Reading a nanobody interface with pyridoxal phosphate homeostasis protein

The target is a bacterial pyridoxal phosphate homeostasis protein: MSIADNLAIIREKIAAAARRAGRDPAEVRLVAVSKTKPAEAVDEAARAGQRLFGENYVQEFTAKAPAVREAVEWHFIGHLQSNKVKSLAGLVSMIHSVDRLSLAEEIDRQWGRLGAVCDILVQVNIAGEATKSGTSAAELVALVRAVAALPHLRVQGLMTMPPFFDDPEGARPYFRQLKRLAGIVAAEGIPNVAMAELSMGMSGDFEAAVEEGATLVRVGTALFGEREYRL

The starting nanobody, numbered sequentially along its chain, is: EVQLVESGGGLVQPGGSLTLSCAASGFTRTPPYMAWYRQAPGKKRELVAGITLLGPINYMDSVKGRFTISRDNAKNSVYLQMNSLRAEDTAVYYCATIEIIRRLQKLVWGQGTLVTVSS

This is the structural model for those sequences.
């Protein structure tokens, strides 16, 4: 099946899941996860109407973005080392993976040099897996409060990556917990913080994520397939 | 509308040097990314070097140590200093930038300037 066919299927599944949950489908945006895919695949998806793409690796992104010919929007969704932040400055519209104050301070510094503000999501490690990124639920409010004091960032919501489950319903409690945590953060009334975005759900579980309140779903394999592209 | 104008191409002997210049106009703000690409006959256009507002971020492996990208943000200009030129550097060199409209990024290209490296 073509990228265009896959995109249509995914969008209908998103819309159906949103309707099942009593939500307007327009509340949910697809982030096309383009890691390991060439600029030609991004252009193909963009010609089919996809505008929003997510990249995981800074070096890959900086090589790929200039090679994409279609008009697209970029998010950074992978783990971000502080010394790589400068390479993203001005080139991404949102960073999903902020999980520590030192990273937020570096983003603030680099966007500050541009006279700009970076939209961010705070990444939460709900399961507590030592091998995964993200702040703990216990530390979340304190981290958001500290980050919100930085003048060149704007907290727009939260992101999570649940453990892998064979049954996508296994991830649903984690999606529900992220929404609950967003409610807790919103109730704090922290200035310049919005809980407008919940980035959760991937190829195997995005329908459950949408039903639980996702506003951004991150789909790669289901959209691009496993086709090998020559550069 | 955005326009990019390259200059500085020409004929040069192997081992020689050239400086390419690109002036950008029609932007309402300083472009966040500028780059040089090249295209040899019968080949795909390829990234040579890229630079953000905060400095260079990539070089093609075969030009590292020989080429230097720089920019003058006050003039919205980008430069490529090419030293120790080789025959395989022969190509049309294109200036490129990213234009951002309503969060969408799109590449904008110049017309190109020819560099010929020949004995």
């Amino acid at each position: 099946m073509s990228i265009a066919d896959n995109l249509a299927i995914i969008r209908e599944k998103i819309a159906a899941a949103a309707r099942r949950a009593g939500r307007d489908p327009a509340e949910v945006r697809l982030v096309a996860v383009s890691k390991t895919k060439p600029a030609e695949a991004v252009d193909e998806a963009a010609r089919a109407g996809q505008r929003l793409f997510g990249e995981n690796y800074v070096q890959e992104f900086t090589a790929k973005a200039p090679a994409v010919r279609e008009a697209v929007e970029w998010h950074f969704i992978g783990h971000l080392q502080s010394n790589k932040v400068k390479s993203l400055a001005g080139l991404v519209s949102m960073i999903h993976s902020v999980d520590r104050l030192s990273l937020a301070e570096e983003i603030d510094r680099q966007w500050g040099r541009l006279g700009a503000v970076c939209d961010i999501l705070v990444q939460v490690n709900i399961a507590g897996e030592a091998t995964k990124s993200g702040t703990s639920a216990a530390e979340l409010v304190a981290l958001v409060r500290a980050v919100a004091a930085l003048p060149h960032l704007r907290v727009q919501g939260l992101m999570t990556m649940p453990p892998f489950f064979d049954d996508p319903e296994g991830a649903r409690p984690y999606f529900r917990q992220l929404k609950r945590l967003a409610g807790i953060v919103a109730a704090e009334g922290i200035p310049n913080v919005a809980m407008a975005e919940l980035s959760m759900g991937m190829s195997g579980d995005f329908e459950a994520a949408v039903e639980e309140g996702a506003t951004l779903v991150r789909v790669g394999t289901a959209l691009f397939g496993e086709r090998e592209y020559r550069l | 509308e955005v326009q990019l104008v390259e200059s500085g191409g020409g004929l040069v002997q192997p081992g020689g040097s050239l400086t390419l210049s690109c002036a950008a106009s029609g932007f309402t703000r300083t472009p966040p990314y500028m780059a040089w690409y090249r295209q040899a006959p019968g080949k795909k256009r390829e990234l040579v070097a890229g630079i953000t507002l905060l400095g260079p971020i990539n070089y093609m492996d075969s030009v590292k140590g020989r080429f230097t990208i720089s920019r003058d943000n006050a003039k919205n200009s980008v430069y490529l200093q090419m030293n120790s030129l080789r025959a395989e550097d022969t190509a049309v060199y294109y200036c490129a930038t990213i234009e951002i409209i309503r969060r969408l990024q799109k590449l904008v290209w110049g017309q190109g300037t020819l560099v010929t490296v020949s004995s």

All structures and binding effects described here are computed predictions, and none has been tested by experiment.

What happens if the nanobody takes P56V in CDR2? The mutant is predicted to bind far better and becomes the current lead. The proline has no steady contact with the target, whereas valine rests against the target's helical residues K86 and S87. A small branched side chain probably adds useful packing there, enough to outweigh the loss of a contact between nanobody I57 and target T62.

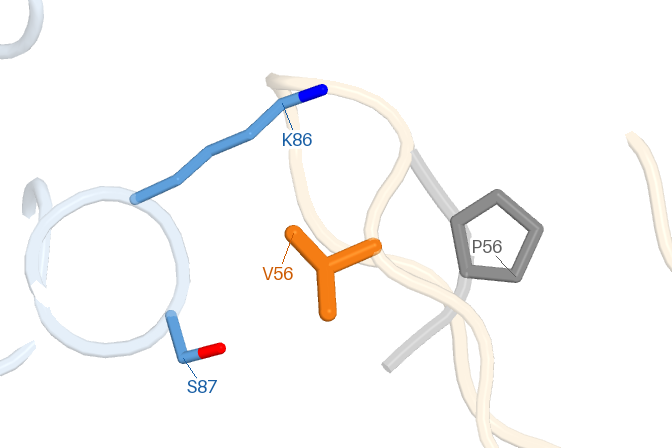
P56V is shown beside target K86 and S87, with the old side chain in gray, the new one in orange and target residues in blue. Only one of the repeated predictions is pictured each time, with dashes for its possible hydrogen bonds; the description keeps to bonds found in a majority of the models.

With V56 carried forward, how does Y33V in CDR1 fare? Predicted binding is reduced. The tyrosine lies against target P66, while valine only grazes target L91. Aromatic rings sit well on proline rings, and valine seems too short to maintain that contact.

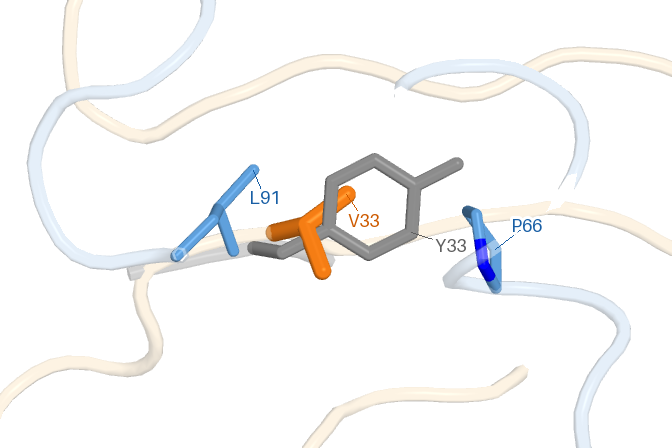
Y33V is shown with target P66 and L91.

Does it matter which positive side chain CDR3 carries, as in R103K? Predicted binding is essentially unchanged, so the current lead keeps arginine. Both side chains lie along target E73 and S93. Lysine gives up salt bridges to target E73 and D119, but it also avoids the like charges of target R29 and R154, so the lost attraction and the relieved repulsion may roughly cancel.

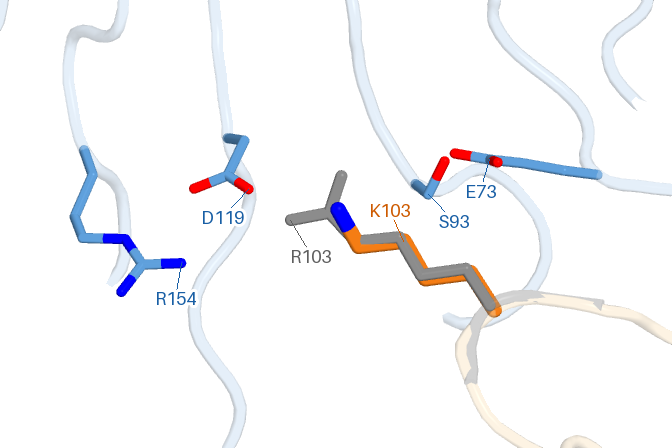
R103K is shown with target E73, S93, D119 and R154.

What if all three CDRs change together, through P32L, L54D and L104F? The calculation strongly disfavors this mutant and cannot place it reliably on the target. In the current lead, P32 skims target G90 and L91, L54 nestles among target K86, Q110, R113 and L114, and L104 meets target R51, A71, V72 and E73. Aspartate might seem suited to the nearby positive charges, but burying it is costly. Still, no single substitution can be blamed from this result.

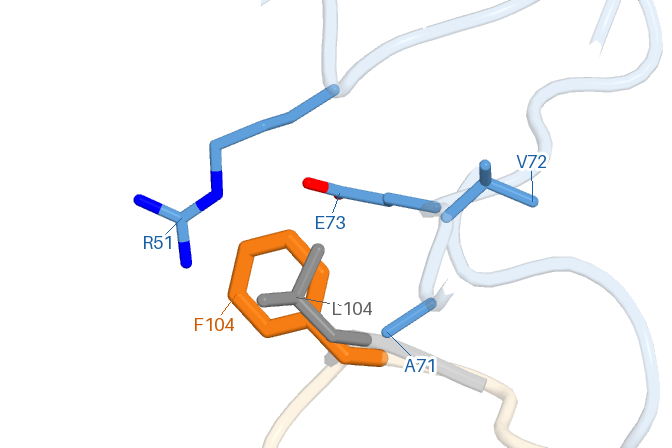
L104F is shown with target R51, A71, V72 and E73.

How does the interface respond to resized side chains in Y33W, L54V and L104Y? Predicted binding is much weaker, and no dependable bound structure emerges. Larger rings replace the side chains that meet target P66 and the patch around target V72, while valine shortens the one that reaches target Q110 and L114. Crowding and lost packing are both plausible, but they cannot be told apart here.

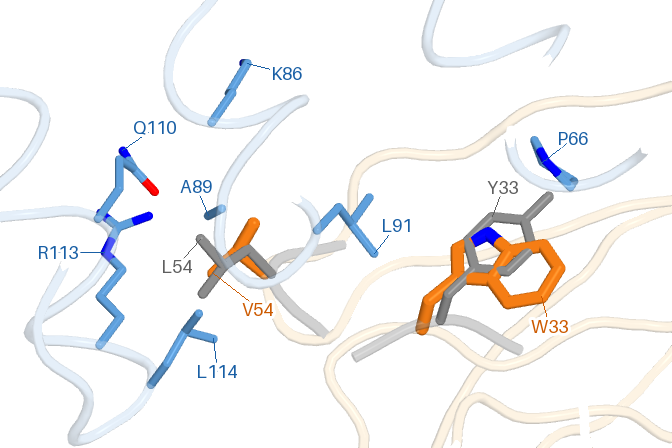
L54V and Y33W are shown with target P66, K86, A89, L91, Q110, R113 and L114.

What about I98V, L104D and Q105M, all within CDR3? This mutant is predicted to bind far worse, with its position on the target left uncertain. In the current lead, I98 only brushes target L91, whereas Q105 pairs backbone to backbone with target V72 and hydrogen bonds to the backbone of L91. Methionine lacks the glutamine amide, and aspartate at 104 would put a negative charge near target E73. Either could contribute.

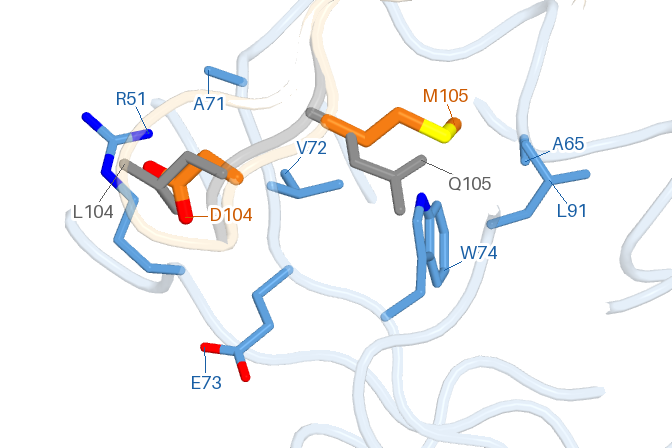
Q105M and L104D are shown with target R51, A65, A71, V72, E73, W74 and L91.

Does an aromatic ring in CDR3, from K106Y, make a difference? Predicted binding stays about level, and the substitution is not kept. Tyrosine leans on target A71 just as lysine does, which suggests that this contact needs no charge. Nearby, nanobody I98 gains contact with target P66 and L91, while nanobody Q105 leaves L91 and hydrogen bonds to the backbone of target A65 instead.

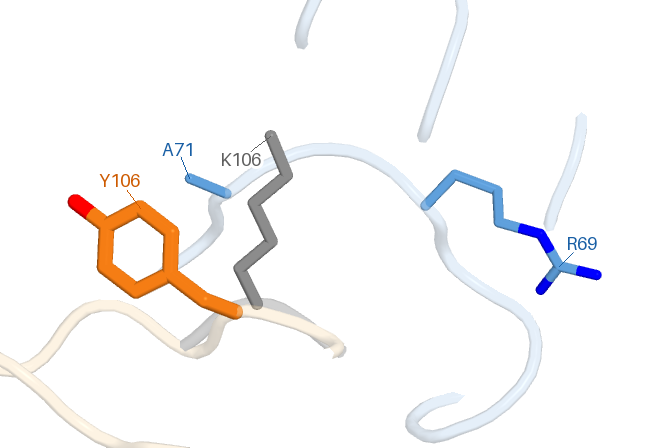
K106Y is shown with target R69 and A71.

What follows from changing consecutive CDR3 residues with R103Y, L104I and Q105D? The combination is predicted to destabilize the complex greatly, and the model settles on no trustworthy arrangement. It removes the arginine that pairs with target E73 and D119, reshapes the leucine beside target V72, and replaces a hydrogen bond donor near target L91 with an acid. The share of each is unknown.

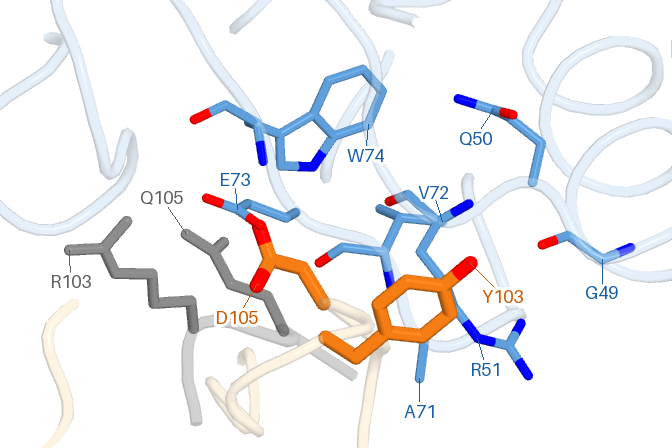
R103Y and Q105D, laid onto the current lead's pose, are shown with target G49, Q50, R51, A71, V72, E73 and W74.

What does L54Y do by itself in CDR2? Predicted binding is sharply reduced, with no reliable placement of the nanobody. Leucine fits against target L114 and the long side chains of K86, Q110 and R113, whose carbon stems can offer a nonpolar surface despite their polar tips. Tyrosine is probably too large for this helical site.

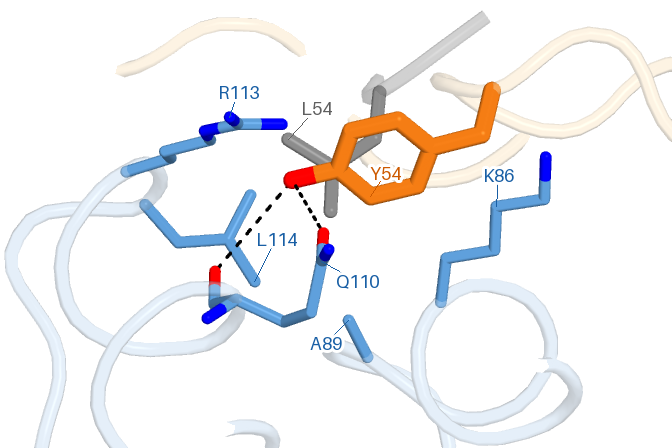
L54Y is shown with target K86, A89, Q110, R113 and L114.

How do Y33L, L54I and L107S, one in each CDR, behave together? The mutant is strongly disfavored by the calculation. L33 still reaches target P66, and S107 exchanges leucine's faint contacts for a hydrogen bond to the backbone of target V68. I54 retains target K86 and R113 but loses Q110 and L114. Elsewhere, nanobody Y37 moves its hydrogen bond from target P66 to A63, and nanobody L104 loses target R51. The new contacts apparently do not make up for those lost.

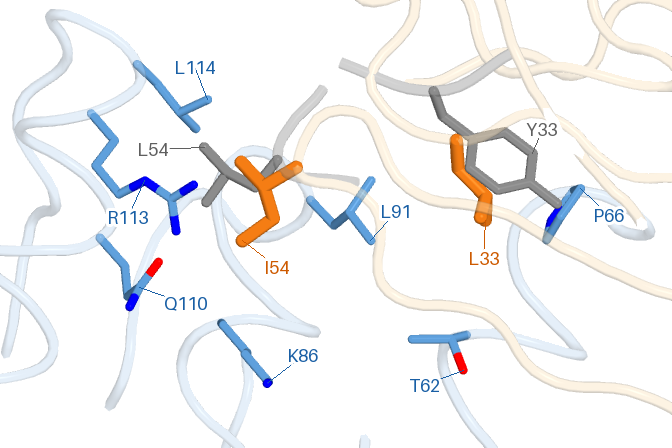
L54I and Y33L are shown with target T62, P66, K86, L91, Q110, R113 and L114.

What is the effect of L104F on its own? It is predicted to bind far worse, so it could account for much of the loss in the earlier mutant that included it. Phenylalanine still meets target R51, V72 and E73 but no longer A71, and neighboring nanobody R103 draws away from target S93 and R154. The flat ring may fit poorly, although these modest contact changes do not fully explain so large an effect.

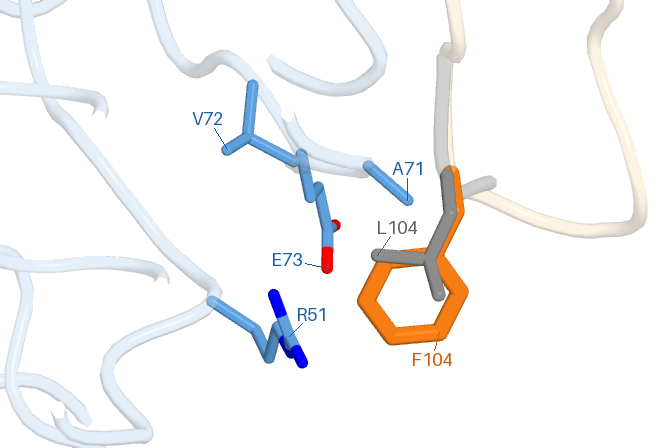
L104F is shown among target R51, A71, V72 and E73.

What comes of the smaller side chains in P32A, Q105N and K106S? Predicted binding is weaker. In CDR1, alanine skims target G90 and L91 as proline does. In CDR3, asparagine preserves the hydrogen bonds to target V72 and L91 and rests on target W74 instead of L91, while serine scarcely reaches target A71. Looser packing may be responsible, but the substitutions are not separated.

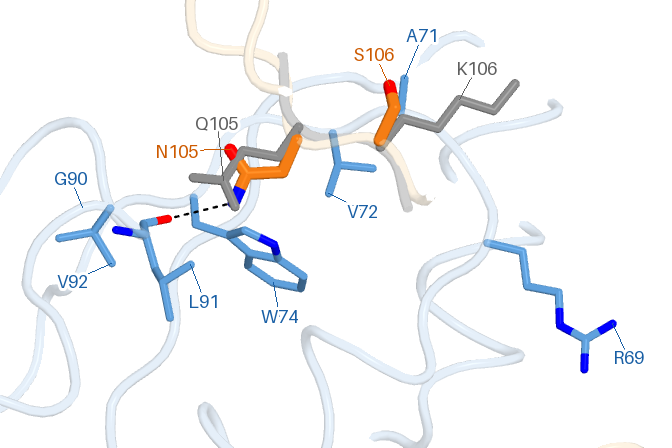
Q105N and K106S are shown with target R69, A71, V72, W74, G90, L91 and V92.

Does exchanging leucine for its isomer, with L54I alone, matter? Predicted binding is much weaker. Isoleucine holds on to target K86 but loses Q110, R113 and L114. The two side chains match in size and are both hydrophobic, so the likely cause is shape: isoleucine branches nearer the backbone. Taken with L54Y, this suggests a site closely fitted to leucine.

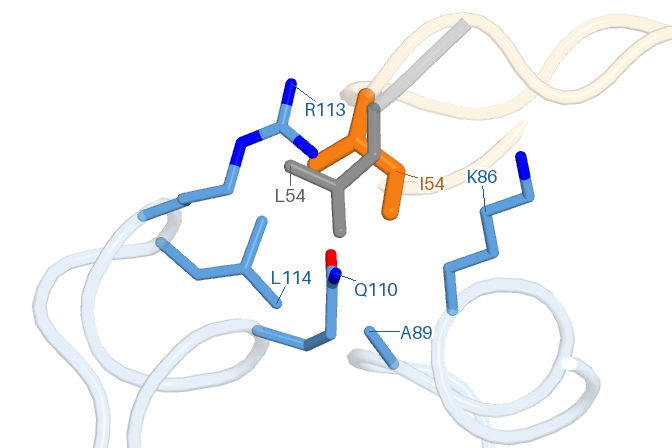
L54I is shown with target K86, A89, Q110, R113 and L114.

How does a mutant with P32L in CDR1, L53Q in CDR2 and E99R in CDR3 compare? Predicted binding is greatly improved, and it becomes the current lead. Where proline only skims the surface, L32 settles against target G90 and L114. Q53 keeps the contact that leucine makes with L114, and position 99 has no steady target contact before or after. Nanobody K106 also gains a hydrogen bond to the backbone of target R69, while Q105 loses some packing against target L91. The longer reach of L32 is a plausible cause, but no mutant isolates it.

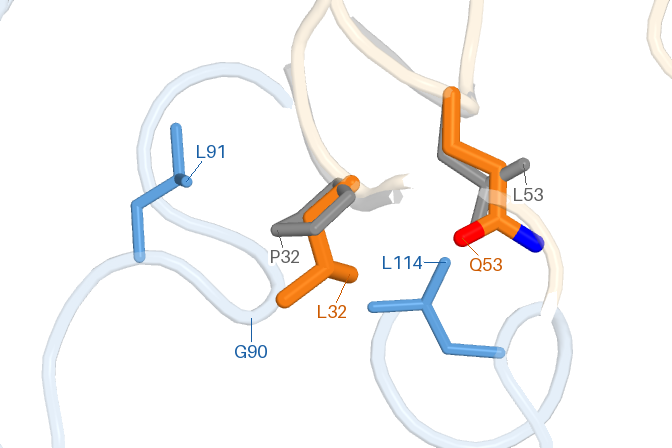
P32L and L53Q are shown with target G90, L91 and L114.

The best design overall carries P32L, L53Q, P56V and E99R, and is predicted to bind far better than the starting nanobody: EVQLVESGGGLVQPGGSLTLSCAASGFTRTPLYMAWYRQAPGKKRELVAGITQLGVINYMDSVKGRFTISRDNAKNSVYLQMNSLRAEDTAVYYCATIRIIRRLQKLVWGQGTLVTVSS

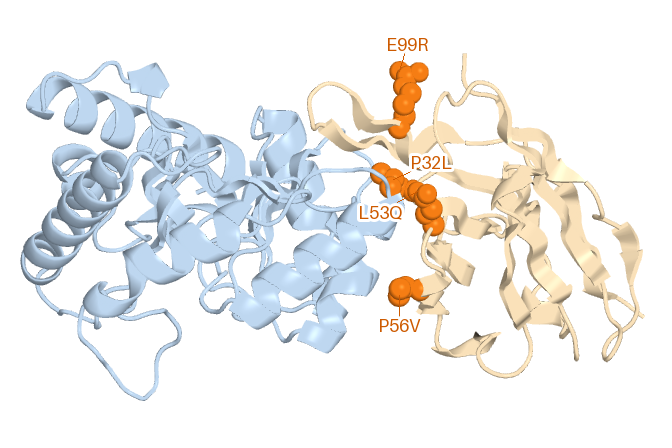
The whole final complex is shown with the target in pale blue, the nanobody in pale orange and the side chains that differ from the start as orange spheres.

For this target, the predictions favor nonpolar side chains of well-matched shape. In the nanobody's CDR2, that means leucine at 54 against target K86, Q110, R113 and L114, and valine at 56 against target K86 and S87. They also favor tyrosine at 33 over target P66 and leucine at 104 against target R51 and A71 to E73. Leucine at 32, glutamine at 53 and arginine at 99 are favored as a set.

Nanobody Q105 supplies hydrogen bonds to the target backbone and seems worth keeping, though it is varied only in combinations. Positions 103 and 106 appear more tolerant, accepting lysine and tyrosine respectively with little predicted change. The calculations argue most clearly against shrinking Y33 to valine, placing an aromatic ring at 54 or 104, and treating isoleucine as interchangeable with leucine at 54.